The site on this target poses a mixed chemical problem. Its middle is greasy, built from leucine, phenylalanine, tyrosine and methionine side chains on strands, a helix and loops, and a binder gains by covering such a surface and keeping water off it. Around and between these residues sit lysine, arginine and glutamine, which lose their water when buried and need something in return. The strands and loops also offer backbone groups that can hydrogen-bond. What set of side chains can meet all three demands at once?

The target is a pancreatic secretory trypsin inhibitor-like protein from Archosauria, and the binder is a nanobody, a single antibody domain. Every structure and every outcome here is computed: a structure prediction model's interface score, not a laboratory assay, settles each verdict.

Target sequence: MKATVLFLLLSLALCCYQGNAETGGAAGRGTEATCGNYNLRKGCTKIFDPICGTDNLLYGNECLLCFQNLQRNTNVRIKNRGMC
Starting nanobody: QVQLVESGGGVVQPGRSLRLSCAASGSISSFENIGWYRQAPGKQRELVASIGTRYGITNYADSVKGRFTISRDNSKNTMYLQMNSLKPEDTAVYYCYALKLIDKVPTAGIYRVYWGQGTQVTVSS

Predicted structure:
Amino acid sequence: MKATVLFLLLSLALCCYQGNAETGGAAGRGTEATCGNYNLRKGCTKIFDPICGTDNLLYGNECLLCFQNLQRNTNVRIKNRGMC
Amino acid sequence: QVQLVESGGGVVQPGRSLRLSCAASGSISSFENIGWYRQAPGKQRELVASIGTRYGITNYADSVKGRFTISRDNSKNTMYLQMNSLKPEDTAVYYCYALKLIDKVPTAGIYRVYWGQGTQVTVSS
């Protein structure tokens, strides 16, 4: 258990901490949308069932959030269902 | 940047009336939908009334139909909620809101939401 072993343990802990902190701190935490349920090539309904995205925009429904992610190559998740 | 400021809340007895105002720092005619939500302690925020700006179509929660009336004065950038025949269950913080459409083509229904800070309405004897 010399300084070399302690240094390796600190390096592993820092790597895991840095990864966890960046993931938790940098990206919105939200819930991933269930986009496999939609045929996005045929478009979305106009039913108003709003979803607040982790980008703080209000999507008229979940299908629209999925559509925007596909069209813009983004990964907006669900911050909450309903109004922002 | 749009700011919304509510006013007109207070403490009133059941059966009385209040009129809430929501003043906007920008033009309210630039929004697609404007209206009021309320939140009672321990409950989720619920829609009270809304008005679409293009055709003036109003929507009301069932619990307030016939008692509450939403209106607007575009020249003052202000919207109003007239609340008549108030009941204890109307006790809540009332928030005005506005939706600005950000996706131009096609009409995608993606909006930026603006909220006021809220005004307390308390109905009790």

Residues are numbered sequentially along each chain shown, not by an antibody scheme. In the starting model, most of the contact comes from the nanobody's long CDR3 loop. Its L99, I102, I110, Y111, R112 and V113 lie against a target surface that includes L57, L58, Y59 and M83, and the backbones of G109 and Y111 hydrogen-bond to the backbones of the target's G60 and L58. From the framework, Y37 and W115 rest on the target's M83, and W115 also hydrogen-bonds to the backbone of C84.

Each mutant is compared with the parent sequence, meaning the best design so far. A mutant predicted to be better becomes the new parent; otherwise the parent stays.

## Trial 1: D103T, Y111G and V113I

Three CDR3 residues change together. In the parent sequence, D103 only grazes the target's Q68, Y111 covers L58 and pairs with its backbone, and V113 sits against L58, M83 and C84. What is the verdict on D103T, Y111G and V113I combined?

Prediction: Detrimental, by a wide margin. The parent sequence stays. The model no longer settles on a trustworthy placement for the mutant, so there are no new contacts to read. Y111G strips away a large aromatic side chain, which may contribute, but the three substitutions come together and none can be blamed alone.

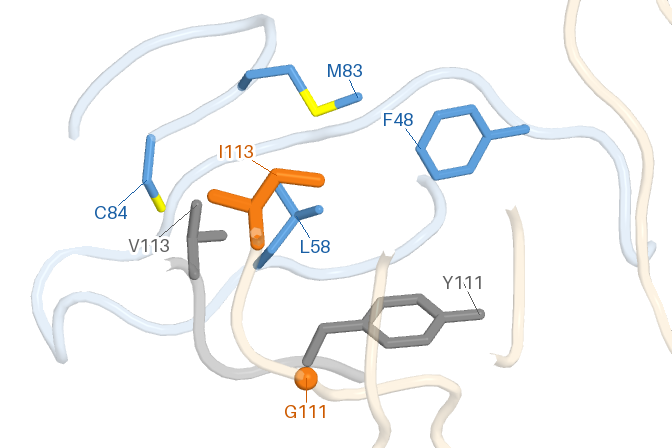
Close-up of V113I and Y111G, with the old side chains in gray, the new ones in orange and the target's F48, L58, M83 and C84 in blue. Each close-up shows one of several predicted models, with close polar atoms joined by dashes; the text goes by what most predictions agree on, which may be fewer bonds.

## Trial 2: N33R

N33 lies in CDR1 and has no lasting contact with the target in the parent sequence. Arginine is longer and positively charged. What is the expected binding outcome of N33R?

Prediction: Probably improved binding. The mutant becomes the new parent sequence. R33 makes no lasting contact with the target either, so the contacts do not explain the predicted gain.

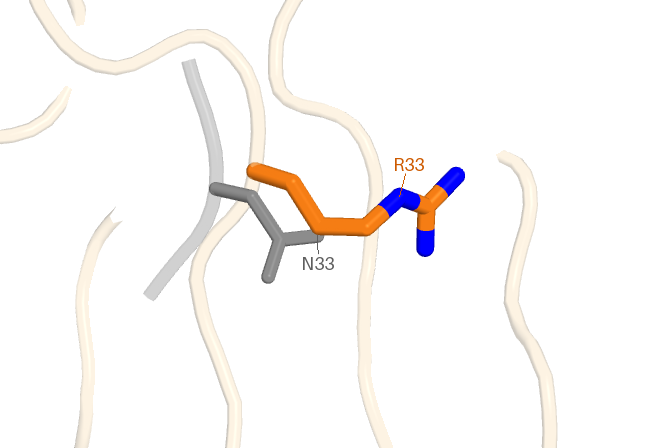
Close-up of N33R, with no target residue near enough to be drawn.

## Trial 3: Y111L

Y111, in CDR3, covers the target's L58 and shares a backbone-to-backbone hydrogen bond with it. Leucine is also greasy but has no ring and no hydroxyl. Briefly: Y111L and binding?

Prediction: Impairs it, severely. The parent sequence stays. L111 keeps both the backbone hydrogen bond and the packing against L58, so the listed contacts do not account for so large a predicted loss. The missing phenol ring is a plausible cause, though only an inference.

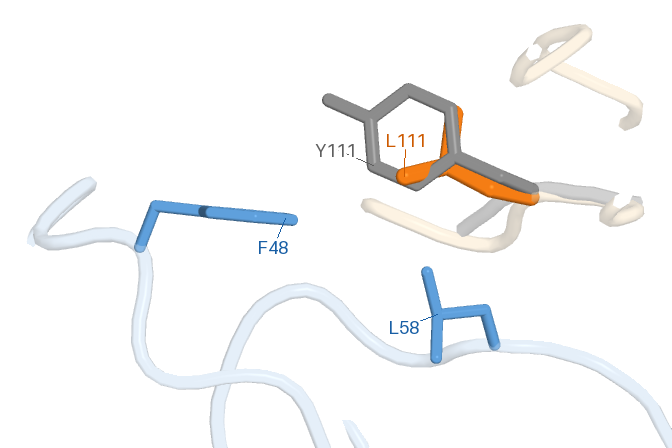
Close-up of Y111L beside the target's F48 and L58.

## Trial 4: L99P

L99, near the start of CDR3, rests on the target's F48 and L58 in the parent sequence. Proline is smaller and restricts the backbone. What is the verdict on L99P?

Prediction: Detrimental, and heavily so. The parent sequence stays. No reliable pose emerges for the mutant, so its contacts cannot be compared. Proline's rigidity, together with the loss of leucine's greasy bulk, probably suits this position badly.

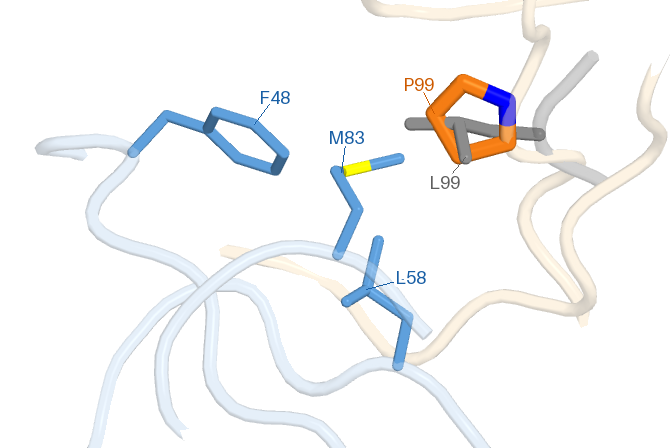
Close-up of L99P beside the target's F48, L58 and M83.

## Trial 5: V105T

V105, in CDR3, makes only slight contact with the target's Q68 and R72. Threonine has nearly the same shape but carries a hydroxyl. What is the expected binding outcome of V105T?

Prediction: Probably unchanged binding. The parent sequence stays. T105 loses even the slight contact, while the backbone of the binder's A108 gains a hydrogen bond to the target's Q68. The likely reason for so little change is that V105 contributes little to begin with.

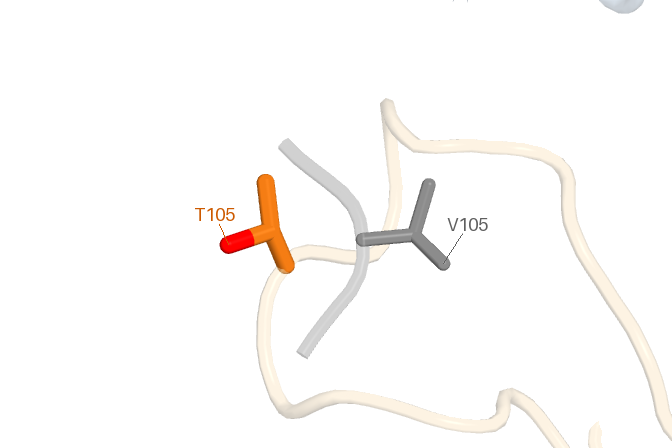
Close-up of V105T, with the old binder laid onto the new pose and no target residue near enough to be drawn.

## Trial 6: K104W, G109L and V113L

Three CDR3 residues change again. K104 has no lasting contact with the target, G109 offers a backbone hydrogen bond to the backbone of G60, and V113 sits against L58, M83 and C84. Briefly: K104W, G109L and V113L together, and binding?

Prediction: Impairs it. The parent sequence stays. W104 now lies against the target's R72, and L109 reaches K46 and L64 while keeping the backbone bond to G60. L113, however, holds only M83 and C84 and drops L58. The new contacts evidently do not make up for whatever is lost, and the trio does not show which substitution is responsible.

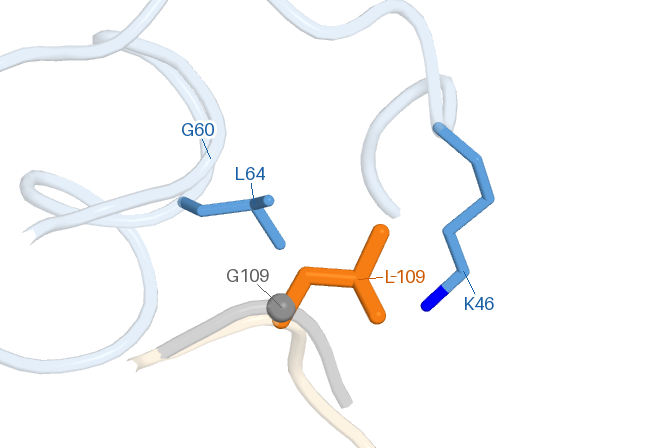
Close-up of G109L beside the target's K46, G60 and L64.

## Trial 7: L99I

L99 still covers the target's F48 and L58. Isoleucine has the same number of carbons, branched closer to the backbone. What is the verdict on L99I?

Prediction: Detrimental. The parent sequence stays. I99 keeps F48 but loses L58. Since the two side chains are equally greasy, the difference probably lies in shape.

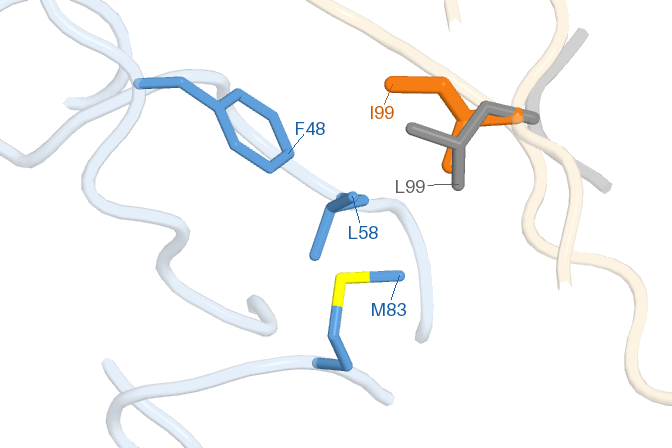
Close-up of L99I beside the target's F48, L58 and M83.

## Trial 8: V105I, P106L and I110Y

In the parent sequence, V105 grazes the target's Q68 and R72, P106 has no lasting contact, and I110 packs against L57, Y59 and Q68. All three lie in CDR3. What is the expected binding outcome of V105I, P106L and I110Y together?

Prediction: Probably diminished binding, by a large amount. The parent sequence stays. The model gives no dependable placement, so no new contacts can be described. Tyrosine is bulkier than the isoleucine it replaces and may crowd the site at 110, but with three substitutions made at once this remains a guess.

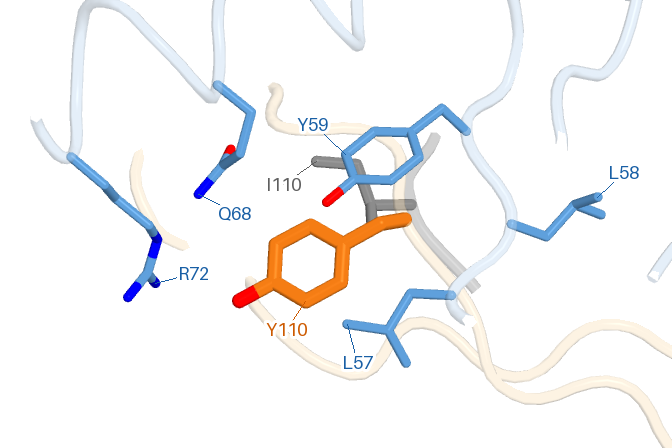
Close-up of I110Y beside the target's L57, L58, Y59, Q68 and R72.

## Trial 9: G109A

G109 contributes its backbone, hydrogen-bonded to the backbone of the target's G60, and has no side chain. Alanine adds a single methyl group. Briefly: G109A and binding?

Prediction: No effect to speak of. The parent sequence stays. A109 keeps the backbone bond to G60 and adds no listed packing. A methyl group is probably too short to reach anything useful here.

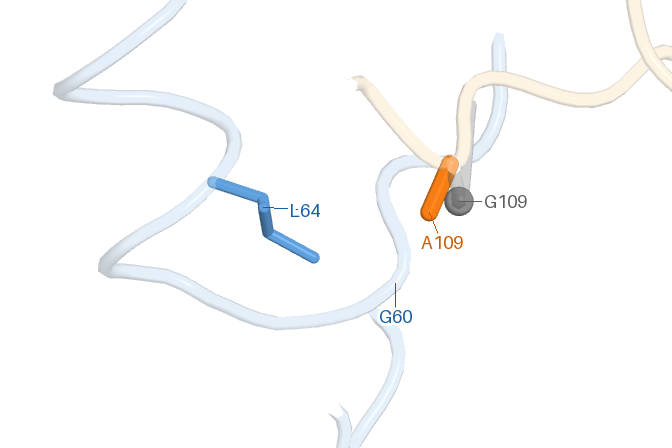
Close-up of G109A beside the target's G60 and L64.

## Trial 10: V113A

V113, late in CDR3, lies against the target's L58, M83 and C84. Alanine keeps the greasy character but cuts the side chain down to one methyl. What is the verdict on V113A?

Prediction: Detrimental. The parent sequence stays. A113 has no lasting contact with the target. This single substitution suggests that valine's bulk matters here, since the shorter side chain leaves all three target residues without their partner at 113.

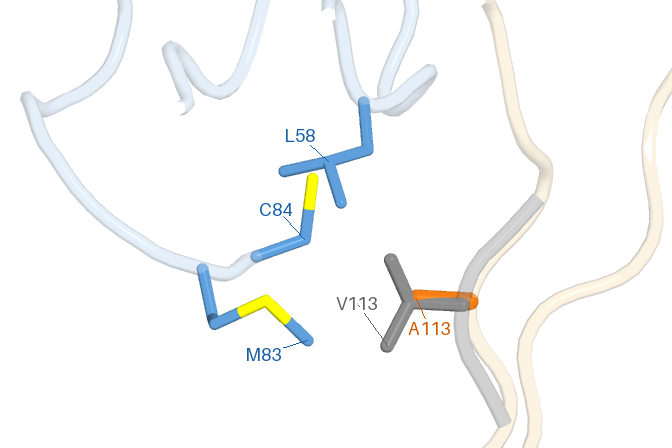
Close-up of V113A beside the target's L58, M83 and C84.

## Trial 11: L99V

L99 packs against the target's F48 and L58. Valine is greasy too, but one carbon shorter. What is the expected binding outcome of L99V?

Prediction: Probably diminished binding. The parent sequence stays. V99 only brushes L58 and M83, and F48 is no longer touched. The shorter side chain probably fails to fill the space that leucine fills.

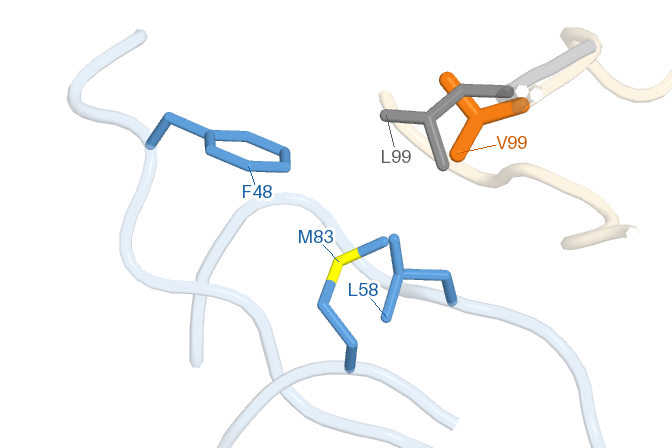
Close-up of L99V beside the target's F48, L58 and M83.

## Trial 12: I110P

I110 covers the target's L57, Y59 and Q68. Proline is more compact and stiffens the chain. Briefly: I110P and binding?

Prediction: No clear effect. The parent sequence stays. P110 touches the same three target residues, although the neighboring G109 loses its backbone hydrogen bond to G60. The preserved packing may be why the prediction holds level, which would also mean that this one hydrogen bond is not decisive.

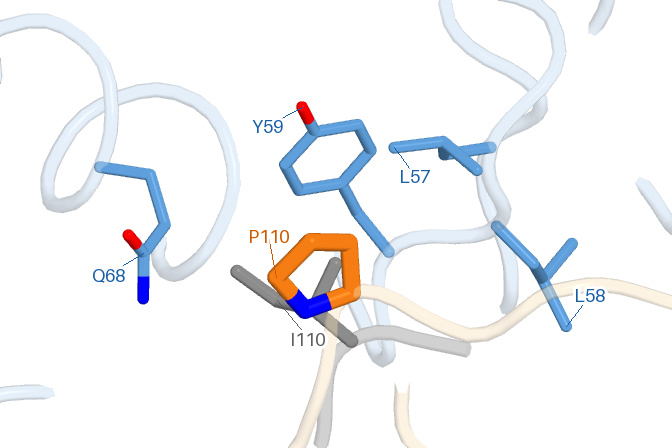
Close-up of I110P beside the target's L57, L58, Y59 and Q68.

## Trial 13: Y111H

Y111 covers the target's L58 and pairs with its backbone. Histidine keeps an aromatic ring, but a smaller and more polar one. What is the verdict on Y111H?

Prediction: Detrimental, by a wide margin. The parent sequence stays. With no confident placement, the new contacts are unknown. An aromatic ring alone seems not to be enough; tyrosine's larger, greasier ring is probably part of what this position needs.

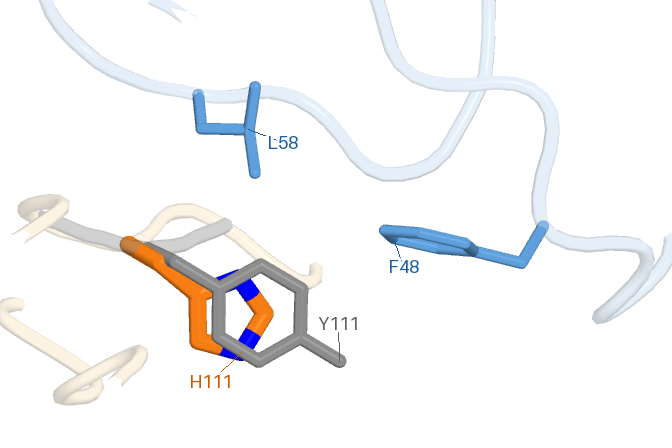
Close-up of Y111H beside the target's F48 and L58.

## Trial 14: G109M

G109 meets the target only through its backbone bond to G60. Methionine adds a long, flexible, greasy side chain. What is the expected binding outcome of G109M?

Prediction: Probably improved binding. The mutant becomes the new parent sequence. M109 keeps the backbone bond and now packs against the target's K46, F48, G60 and L64. The likely reason is added greasy contact, which a single methyl at this position did not supply.

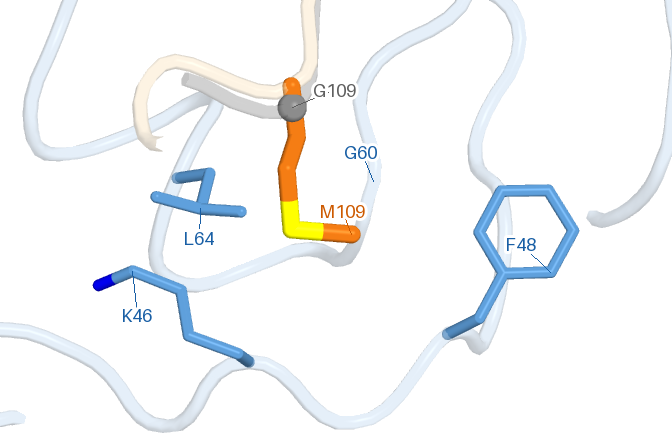
Close-up of G109M beside the target's K46, F48, G60 and L64.

## Trial 15: I110V

I110 rests on the target's L57, Y59 and Q68. Valine is one carbon smaller and just as greasy in character. Briefly: I110V and binding?

Prediction: No real effect. The parent sequence stays. V110 touches the same three residues, so the lost carbon probably costs little.

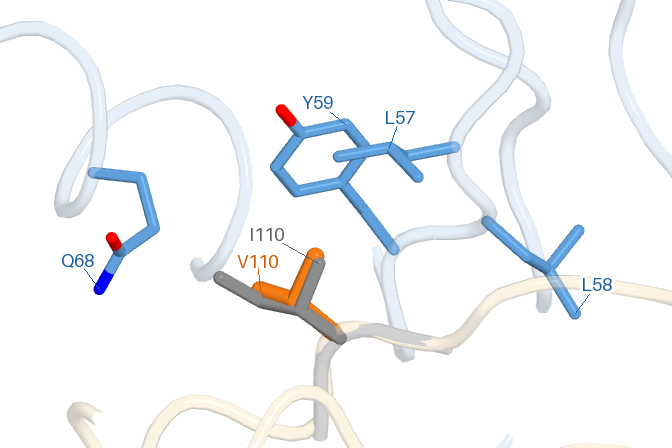
Close-up of I110V beside the target's L57, L58, Y59 and Q68.

## Trial 16: T107D

T107, in CDR3, packs against the target's K46. Aspartate brings a negative charge close to that positive lysine. What is the verdict on T107D?

Prediction: Neutral. The parent sequence stays. D107 still packs against K46, but no salt bridge appears in the model, which may be why the opposite charge brings no clear gain.

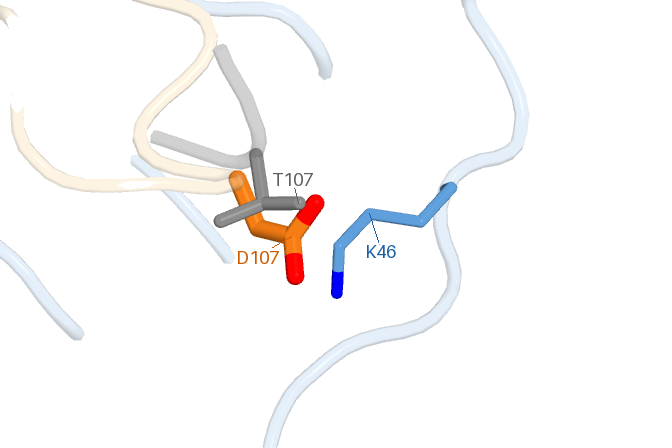
Close-up of T107D beside the target's K46.

## Trial 17: G52I, T107D and A108Y

G52, in CDR2, has no lasting contact with the target. In CDR3, T107 packs against K46, and A108 only grazes L64 and Q68. What is the expected binding outcome of G52I, T107D and A108Y together?

Prediction: Probably improved binding. The mutant becomes the new parent sequence. Y108 packs against the target's F67 and Q68 and hydrogen-bonds to Q71, D107 stays on K46, and I52 still touches nothing lastingly. Elsewhere, the binder's R33 now packs against F48. Tyrosine's ring and hydroxyl suit a surface that is part greasy and part polar, so A108Y is a plausible contributor. T107D alone was neutral, but the shares of G52I and A108Y are not separated.

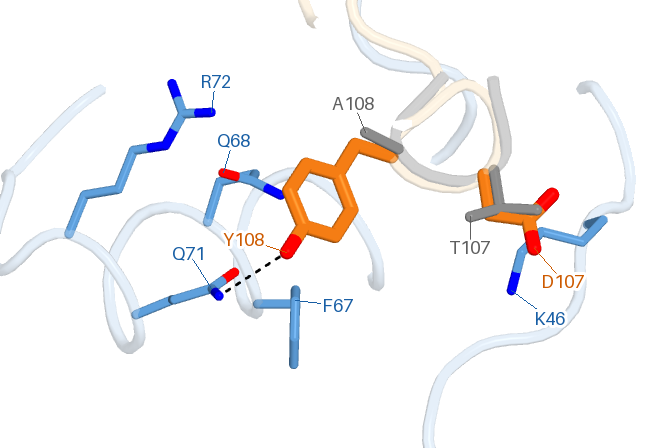
Close-up of A108Y and T107D beside the target's K46, F67, Q68, Q71 and R72.

## The best design

The last mutant is the best overall. It carries N33R, G52I, T107D, A108Y and G109M, and is predicted to be far better than the starting nanobody.

Final nanobody: QVQLVESGGGVVQPGRSLRLSCAASGSISSFERIGWYRQAPGKQRELVASIITRYGITNYADSVKGRFTISRDNSKNTMYLQMNSLKPEDTAVYYCYALKLIDKVPDYMIYRVYWGQGTQVTVSS

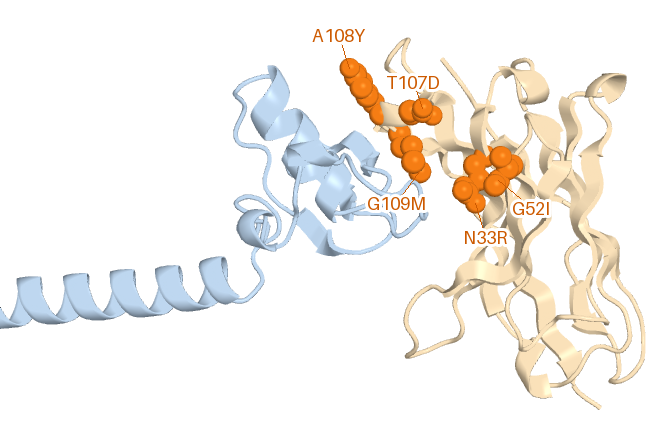
The whole final complex, with the target in pale blue, the binder in pale orange and the side chains that differ from the start as orange spheres.

## What does this target want from a binder?

The predictions favor a CDR3 that covers the greasy center closely. At 111 they favor tyrosine: leucine and histidine each cost a great deal, even though leucine keeps the listed contacts. At 99 they favor leucine, placed against the target's F48 and L58; isoleucine and valine are worse, and proline much worse. At 113, valine is preferred to alanine, while isoleucine and leucine appear only in losing combinations and remain unresolved.

Position 109 has room for a long, flexible, greasy side chain. Methionine helps, alanine changes nothing, and leucine is seen only within a losing trio. Position 110 is more forgiving, since valine and proline both hold level; tyrosine there is untested by itself.

Toward the target's helix, a side chain that is both aromatic and polar looks useful. Y108 meets F67, Q68 and Q71, though its benefit is not isolated. The final model also shows a salt bridge between the binder's D103 and the target's R72, so an acid there is reasonable to keep, but D103 has never been tested alone. Arginine at 33 is favored for reasons the contacts leave unclear.

What to avoid, on these predictions, is trimming the greasy side chains at 99 and 113, replacing Y111, or assuming that an added contact or opposite charge must help. The framework residues Y37 and W115 touch the target throughout the starting and final models, but no substitution tests them.